Designing a nanobody against the cold shock protein CspB

A tryptophan lies on the surface of the bacterial cold shock protein CspB, among several phenylalanines and near a loop containing proline, lysine and glycine. This is the site our nanobody faces. Every structure and binding outcome here comes from computation, with nothing measured.

The target: MHTGTVKFFHDRKGWGFIEREGCGDAFVHFNDIEGEGYRTLARGEKVVFELVQGPKGDKAIRVARRAEA

The starting nanobody: QVQLQESGGGLVQAGGSLTLSCAVSGLTLSDYALGWFRQAPGKEREFVAAINWSGGRTYYTDSVKGRFTISRDNAKNTVFLQMNSLKPEDTAVYYCAATKAYGNYIMTDDDDYSYWGQGTQVTVSS

Modelled complex:
Amino acid sequence: MHTGTVKFFHDRKGWGFIEREGCGDAFVHFNDIEGEGYRTLARGEKVVFELVQGPKGDKAIRVARRAEA
Amino acid sequence: QVQLQESGGGLVQAGGSLTLSCAVSGLTLSDYALGWFRQAPGKEREFVAAINWSGGRTYYTDSVKGRFTISRDNAKNTVFLQMNSLKPEDTAVYYCAATKAYGNYIMTDDDDYSYWGQGTQVTVSS
Repeated sequence: MHTGTVKFFHDRKGWGFIEREGCGDAFVHFNDIEGEGYRTLARGEKVVFELVQGPKGDKAIRVARRAEA
Repeated sequence: QVQLQESGGGLVQAGGSLTLSCAVSGLTLSDYALGWFRQAPGKEREFVAAINWSGGRTYYTDSVKGRFTISRDNAKNTVFLQMNSLKPEDTAVYYCAATKAYGNYIMTDDDDYSYWGQGTQVTVSS
């Protein structure tokens, strides 16, 4: 379980990056964002995710928005 | 202004080797990831190889794995593509491209690269 802040997300291309404190950015694809309907993220959103290491670099999967209580 | 200039292309027999170079000016290369793309006549431009800003991560399209090696020399602002065991299907115009680095993640879509060279022709005869 990892947390981060959305650095940016390209709605047309369907990918972006999640910034993590003291760690390298993680790539996110729209297919790996949890939820129904419009699978997108906004800059500055807090998210939780699982981190997977791949041949192109670190990737976030099972990405979910974290609601502030 | 930013310029990328490829060199080292030419005619080579199948099984032969070539080294492509891409001289970069107008960029601090350590802030950028570098890639090579190629375009054969009548085909779309396709990804060949990329290297992250530090040189610690490389990625290759499947058809060139084990035959091509990308490398970079940041002090000389140059990126290289060593091509070994060349095949006729490697014939194409080869393009050097640069995009701003996002940590170590490697982009493989040509739409994600901001700066491009003019291309160098590689022709592999059977």

Numbering runs sequentially along each chain, without an antibody scheme. All mutations are in the binder, and each mutant is compared with the working design, the best so far.

Q: In CDR3, Y102 rests against the target's F8 and F17. Is Y102Q predicted to make a better binder?

A: No, it is about the same, so tyrosine stays. Glutamine reaches both phenylalanines, suggesting that a ring is not essential here in the starting design.

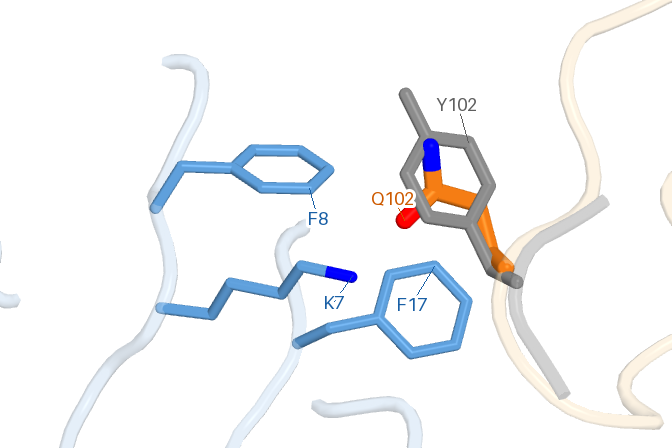
Y102Q beside the target's K7, F8 and F17, with the old side chain gray, the new one orange and target residues blue. In every panel, a dashed line is a polar contact in that particular model; the discussion ignores those that don't recur across predictions.

Q: M107, also in CDR3, lies against the target's W15 and F17. What happens to predicted binding with M107F?

A: It is roughly unchanged, and we keep methionine. Phenylalanine meets the same two rings, while the binder's Y105 loses touch with target D58. Either hydrophobic side chain seems able to cover this spot.

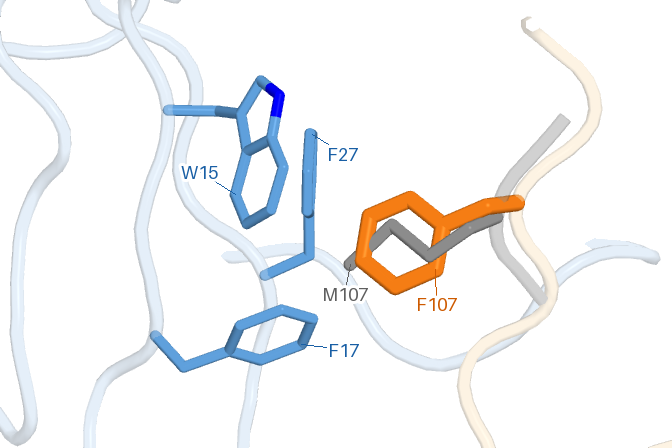
M107F with the target's W15, F17 and F27.

Q: I106 in CDR3 touches the target's K56, and their backbones share a hydrogen bond. Does I106G help or hurt in the model?

A: It hurts badly and is dropped. The mutant has no reliable placement on the target. Glycine can still make backbone hydrogen bonds, so the trouble may be lost packing or a floppier loop.

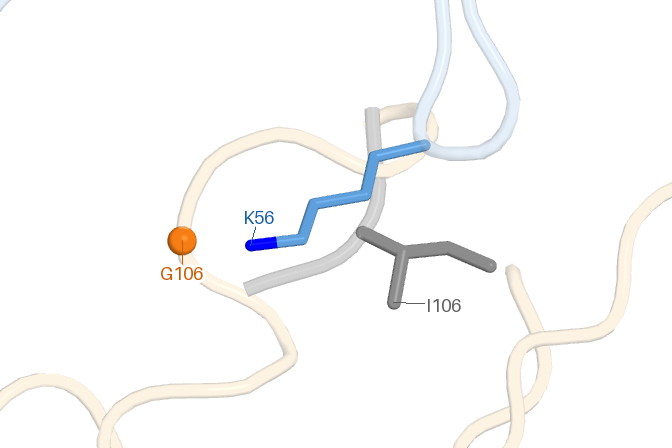
I106G laid onto the earlier design's pose, with the target's K56.

Q: Take the same isoleucine, against target K56. Is I106Y predicted to strengthen or weaken binding?

A: To weaken it greatly, again leaving the pose uncertain, so isoleucine remains. With both a tiny and a bulky replacement faring poorly, its compact, branched shape may be what sets the loop against K56.

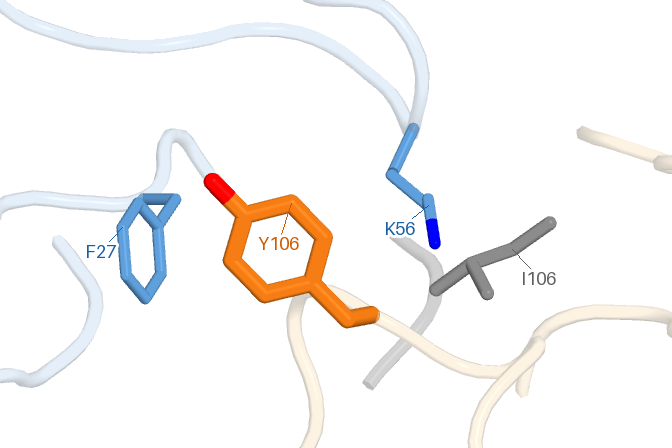
I106Y with the target's F27 and K56.

Q: T99, near the start of CDR3, has no consistent contact with the target. Should we expect T99I to make a better binder?

A: Yes, the prediction improves, and T99I enters the working design. Isoleucine makes no consistent contact either, so the interface offers no explanation. Perhaps it supports CDR3 from within the nanobody.

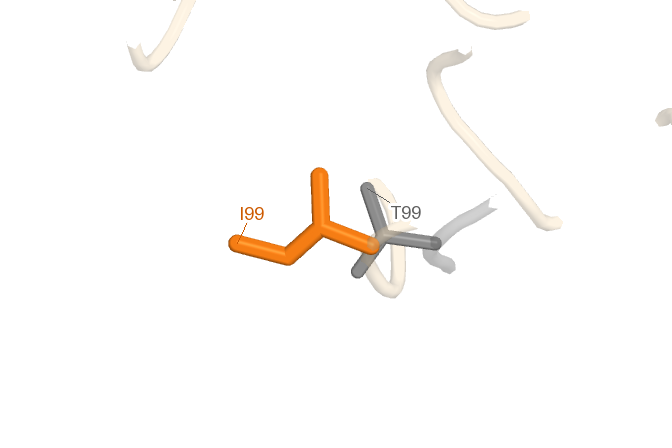
T99I, with no target residue near enough to draw.

Q: In CDR2, Y59 leans on the target's P55 and K56. What becomes of modelled binding with Y59D?

A: Little changes, and tyrosine stays. Aspartate only grazes K56, and the binder's I106 and Y105 lose their packing on target K56 and D58, respectively. Meanwhile, binder N104 settles against target G57 and D58, hydrogen bonding to the latter's backbone. The gains may offset the losses.

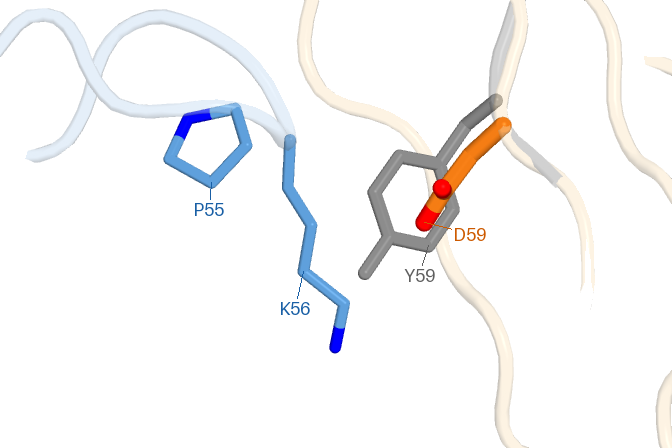
Y59D with the target's P55 and K56.

Q: D111 in CDR3 has a backbone hydrogen bond with the target's K13. Say whether D111N is expected to help or hurt.

A: Neither, so it is not adopted. Asparagine only brushes K13, which suggests that the hydrogen bond and the negative charge here contribute little.

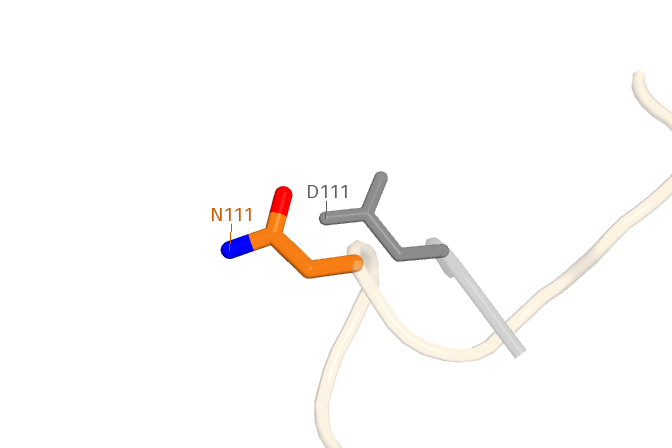
D111N, with no target residue close enough to appear.

Q: Y105 in CDR3 sits among the target's F17, F27, K56, G57 and D58. Is Y105W predicted to strengthen or weaken binding?

A: To strengthen it greatly, and we carry it forward. Tryptophan keeps all those neighbors and adds K59. Binder N104 also packs against target G57 and D58 and hydrogen bonds to the D58 backbone, while binder I106 stops packing on K56. The larger ring probably fills the space between the phenylalanines and the loop more completely. Y59D produced the same N104 contacts without a gain, so they are unlikely to be the whole reason.

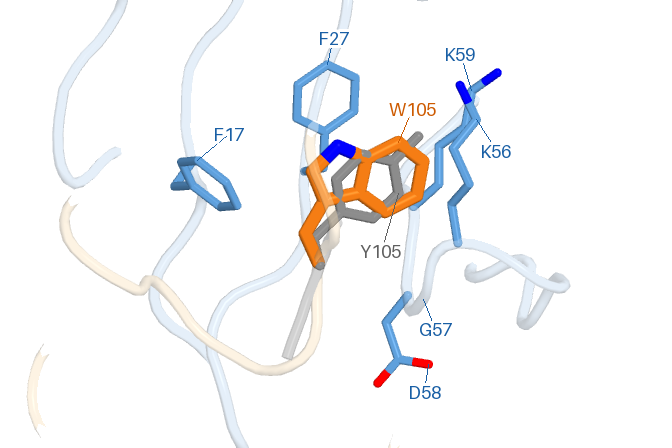
Y105W amid the target's F17, F27, K56, G57, D58 and K59.

Q: N52 in CDR2 has no lasting hold on the target. Does N52L make a better binder in the model?

A: It does, and it joins T99I and Y105W in the working design. Leucine has no lasting target contact either, and binder M107 loses its contact with target F17. That does not explain the gain, which might come from packing within the nanobody.

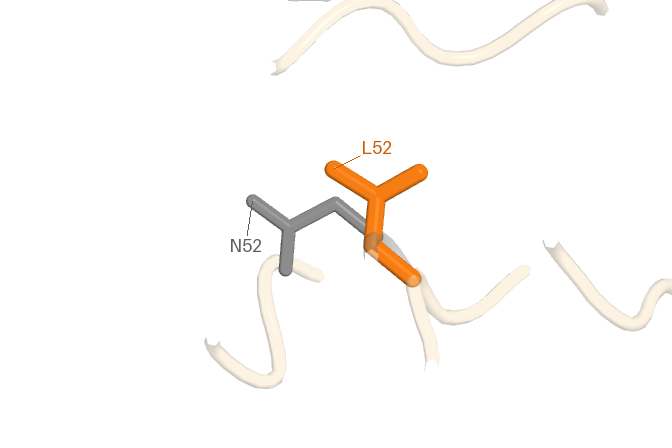
N52L, with no target residue within drawing range.

Q: N104 in CDR3 now nestles against the target's G57 and D58, hydrogen bonding to both the backbone and side chain of D58. What happens to computed binding with N104H?

A: It gets much weaker, so asparagine stays. Histidine merely skims target K56 and G57, and binder R57 loses a hydrogen bond to the target's P55 backbone. The ring probably cannot fit where the small amide does.

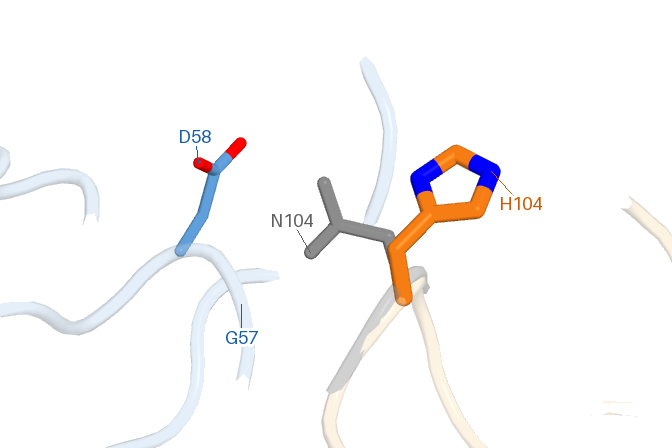
N104H with the target's G57 and D58.

Q: W105 spans the target's F17, F27 and K56 through K59. Does W105M help or hurt predicted binding?

A: It hurts, and tryptophan is retained. Methionine loses D58 but reaches the rest. A thin, flexible chain presumably covers these neighbors less fully than a broad ring.

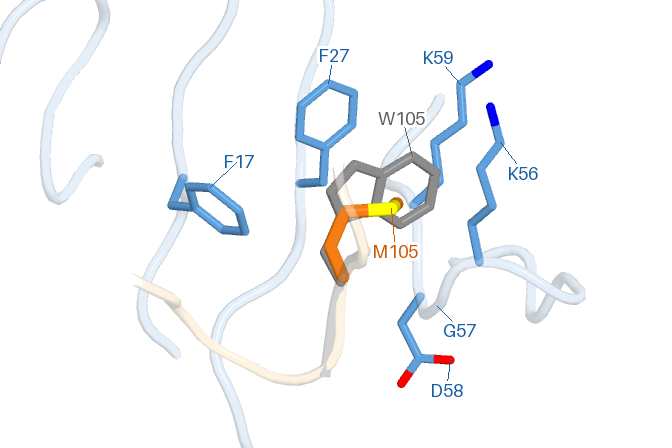
W105M among the target's F17, F27, K56, G57, D58 and K59.

Q: The binder's R57, in CDR2, hydrogen bonds to the backbone of target G54 and P55. Is R57A predicted to strengthen or weaken binding?

A: Neither; it stays about level, and arginine is kept. Alanine has no consistent target contact, so those bonds seem dispensable, perhaps because water can replace them.

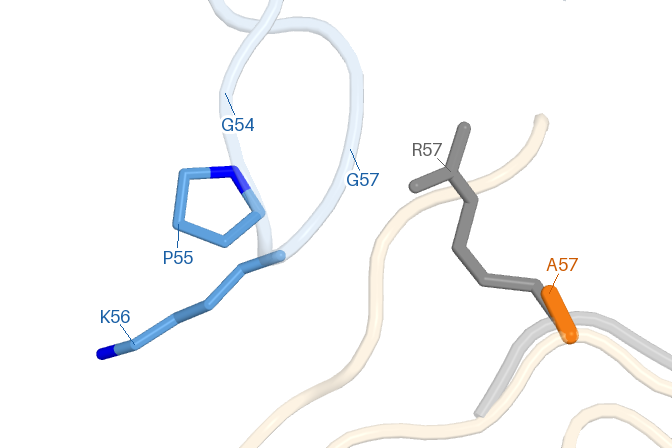
R57A with the target's G54, P55, K56 and G57.

Q: By now Y102 touches the target's K7 as well as F8 and F17. Is Y102M expected to make a better binder?

A: No, a worse one, and we set it aside. Methionine keeps both phenylalanines but loses K7, so reaching the lysine may matter in the working design.

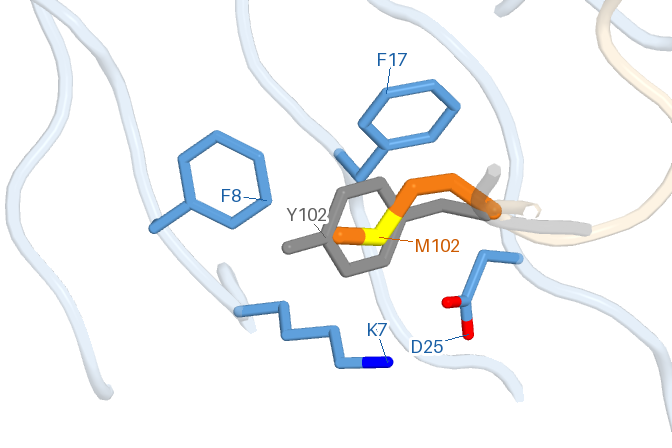
Y102M with the target's K7, F8, F17 and D25.

Q: Consider that tyrosine again, against target K7, F8 and F17. What does Y102L do to predicted binding?

A: It weakens it, so tyrosine stays. Leucine also holds F8 and F17 and misses K7. Since glutamine was tolerated, this spot may prefer a polar tip to a purely hydrophobic chain, although glutamine was tried in an earlier design.

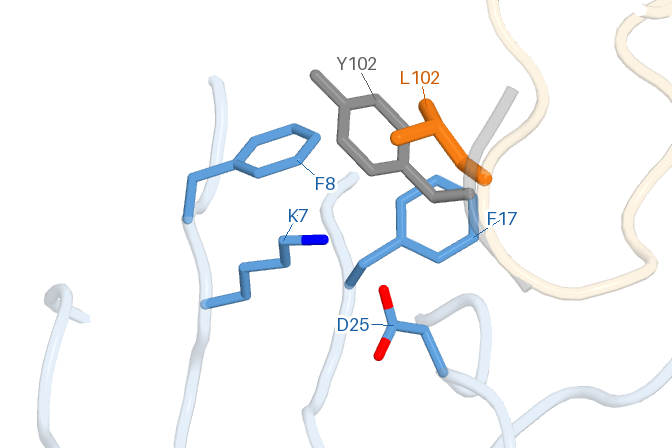
Y102L with the target's K7, F8, F17 and D25.

Q: N104 lies against the target's G57 and hydrogen bonds with the acidic D58. Say whether N104K helps or hurts in the model.

A: It hurts severely and is discarded. Lysine makes no salt bridge to D58 and only grazes target K56 and G57. Binder I106 regains its packing on K56, but binder R57 loses its bond to target P55. As with histidine, asparagine's short reach and hydrogen bond geometry seem hard to replace.

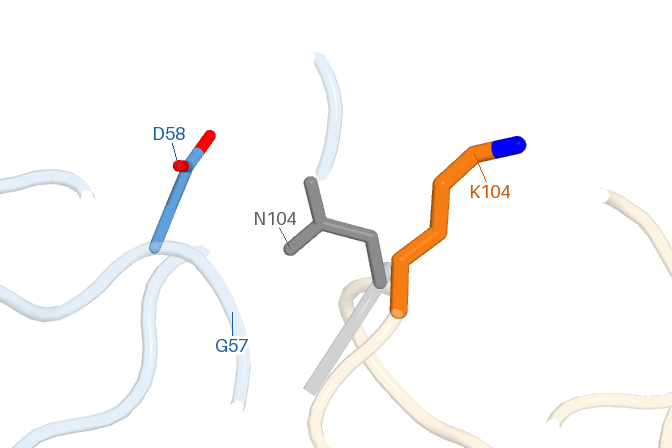
N104K with the target's G57 and D58.

Q: G103 in CDR3 makes only glancing contact with the target's G24 and D25. Is G103I predicted to strengthen or weaken binding?

A: To weaken it greatly, so glycine remains. Isoleucine touches those residues just as lightly, but other contacts shift. Binder N104 leaves target G57 and now bonds to the D58 backbone through its own backbone, and binder R57 loses its bond to target P55. Binder I106 and D111 regain contacts with target K56 and K13, respectively. A branched side chain may distort a turn that needs glycine's flexibility.

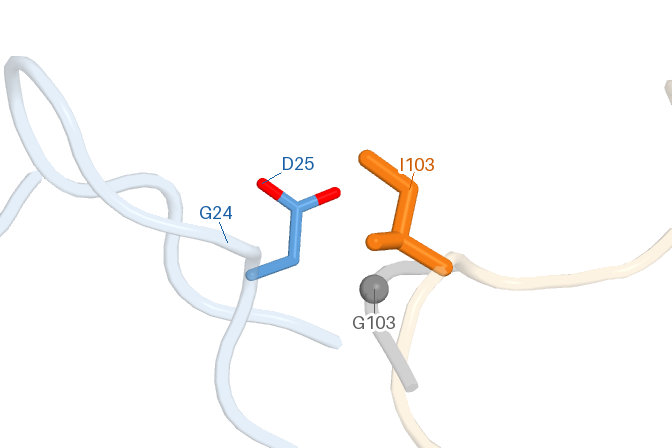
G103I with the target's G24 and D25.

The best design overall carries N52L, T99I and Y105W. It is predicted to bind far better than the starting nanobody, with a confidently modelled interface.

The final nanobody: QVQLQESGGGLVQAGGSLTLSCAVSGLTLSDYALGWFRQAPGKEREFVAAILWSGGRTYYTDSVKGRFTISRDNAKNTVFLQMNSLKPEDTAVYYCAAIKAYGNWIMTDDDDYSYWGQGTQVTVSS

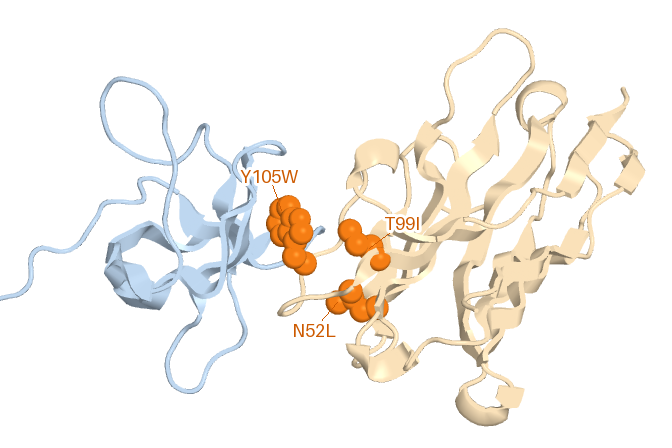
The final complex, with the target pale blue, the binder pale orange and the side chains that differ from the start as orange spheres.

So what does CspB want from a binder? The predictions favor a CDR3 that covers the target's aromatic patch while gripping the loop from K56 to K59. At binder position 105 they favor a large ring, with tryptophan bridging target F17, F27 and that loop. Around it they favor flexible glycine at 103, a small amide at 104 to hydrogen bond with target D58, and branched isoleucine at 106, whose backbone pairs with target K56. Tyrosine suits 102, across target K7, F8 and F17, and either methionine or phenylalanine serves at 107, against target W15.

Away from the interface, the predictions favor leucine at binder position 52 and isoleucine at 99, while 57, 59 and 111 each tolerate the one replacement tried. Binder T108 and D112 hydrogen bond to target K56 and W15, respectively, but their importance is untested. What the predictions disfavor is isoleucine at 103, histidine or lysine at 104, methionine in place of the ring at 105, glycine or tyrosine at 106, and methionine or leucine at 102.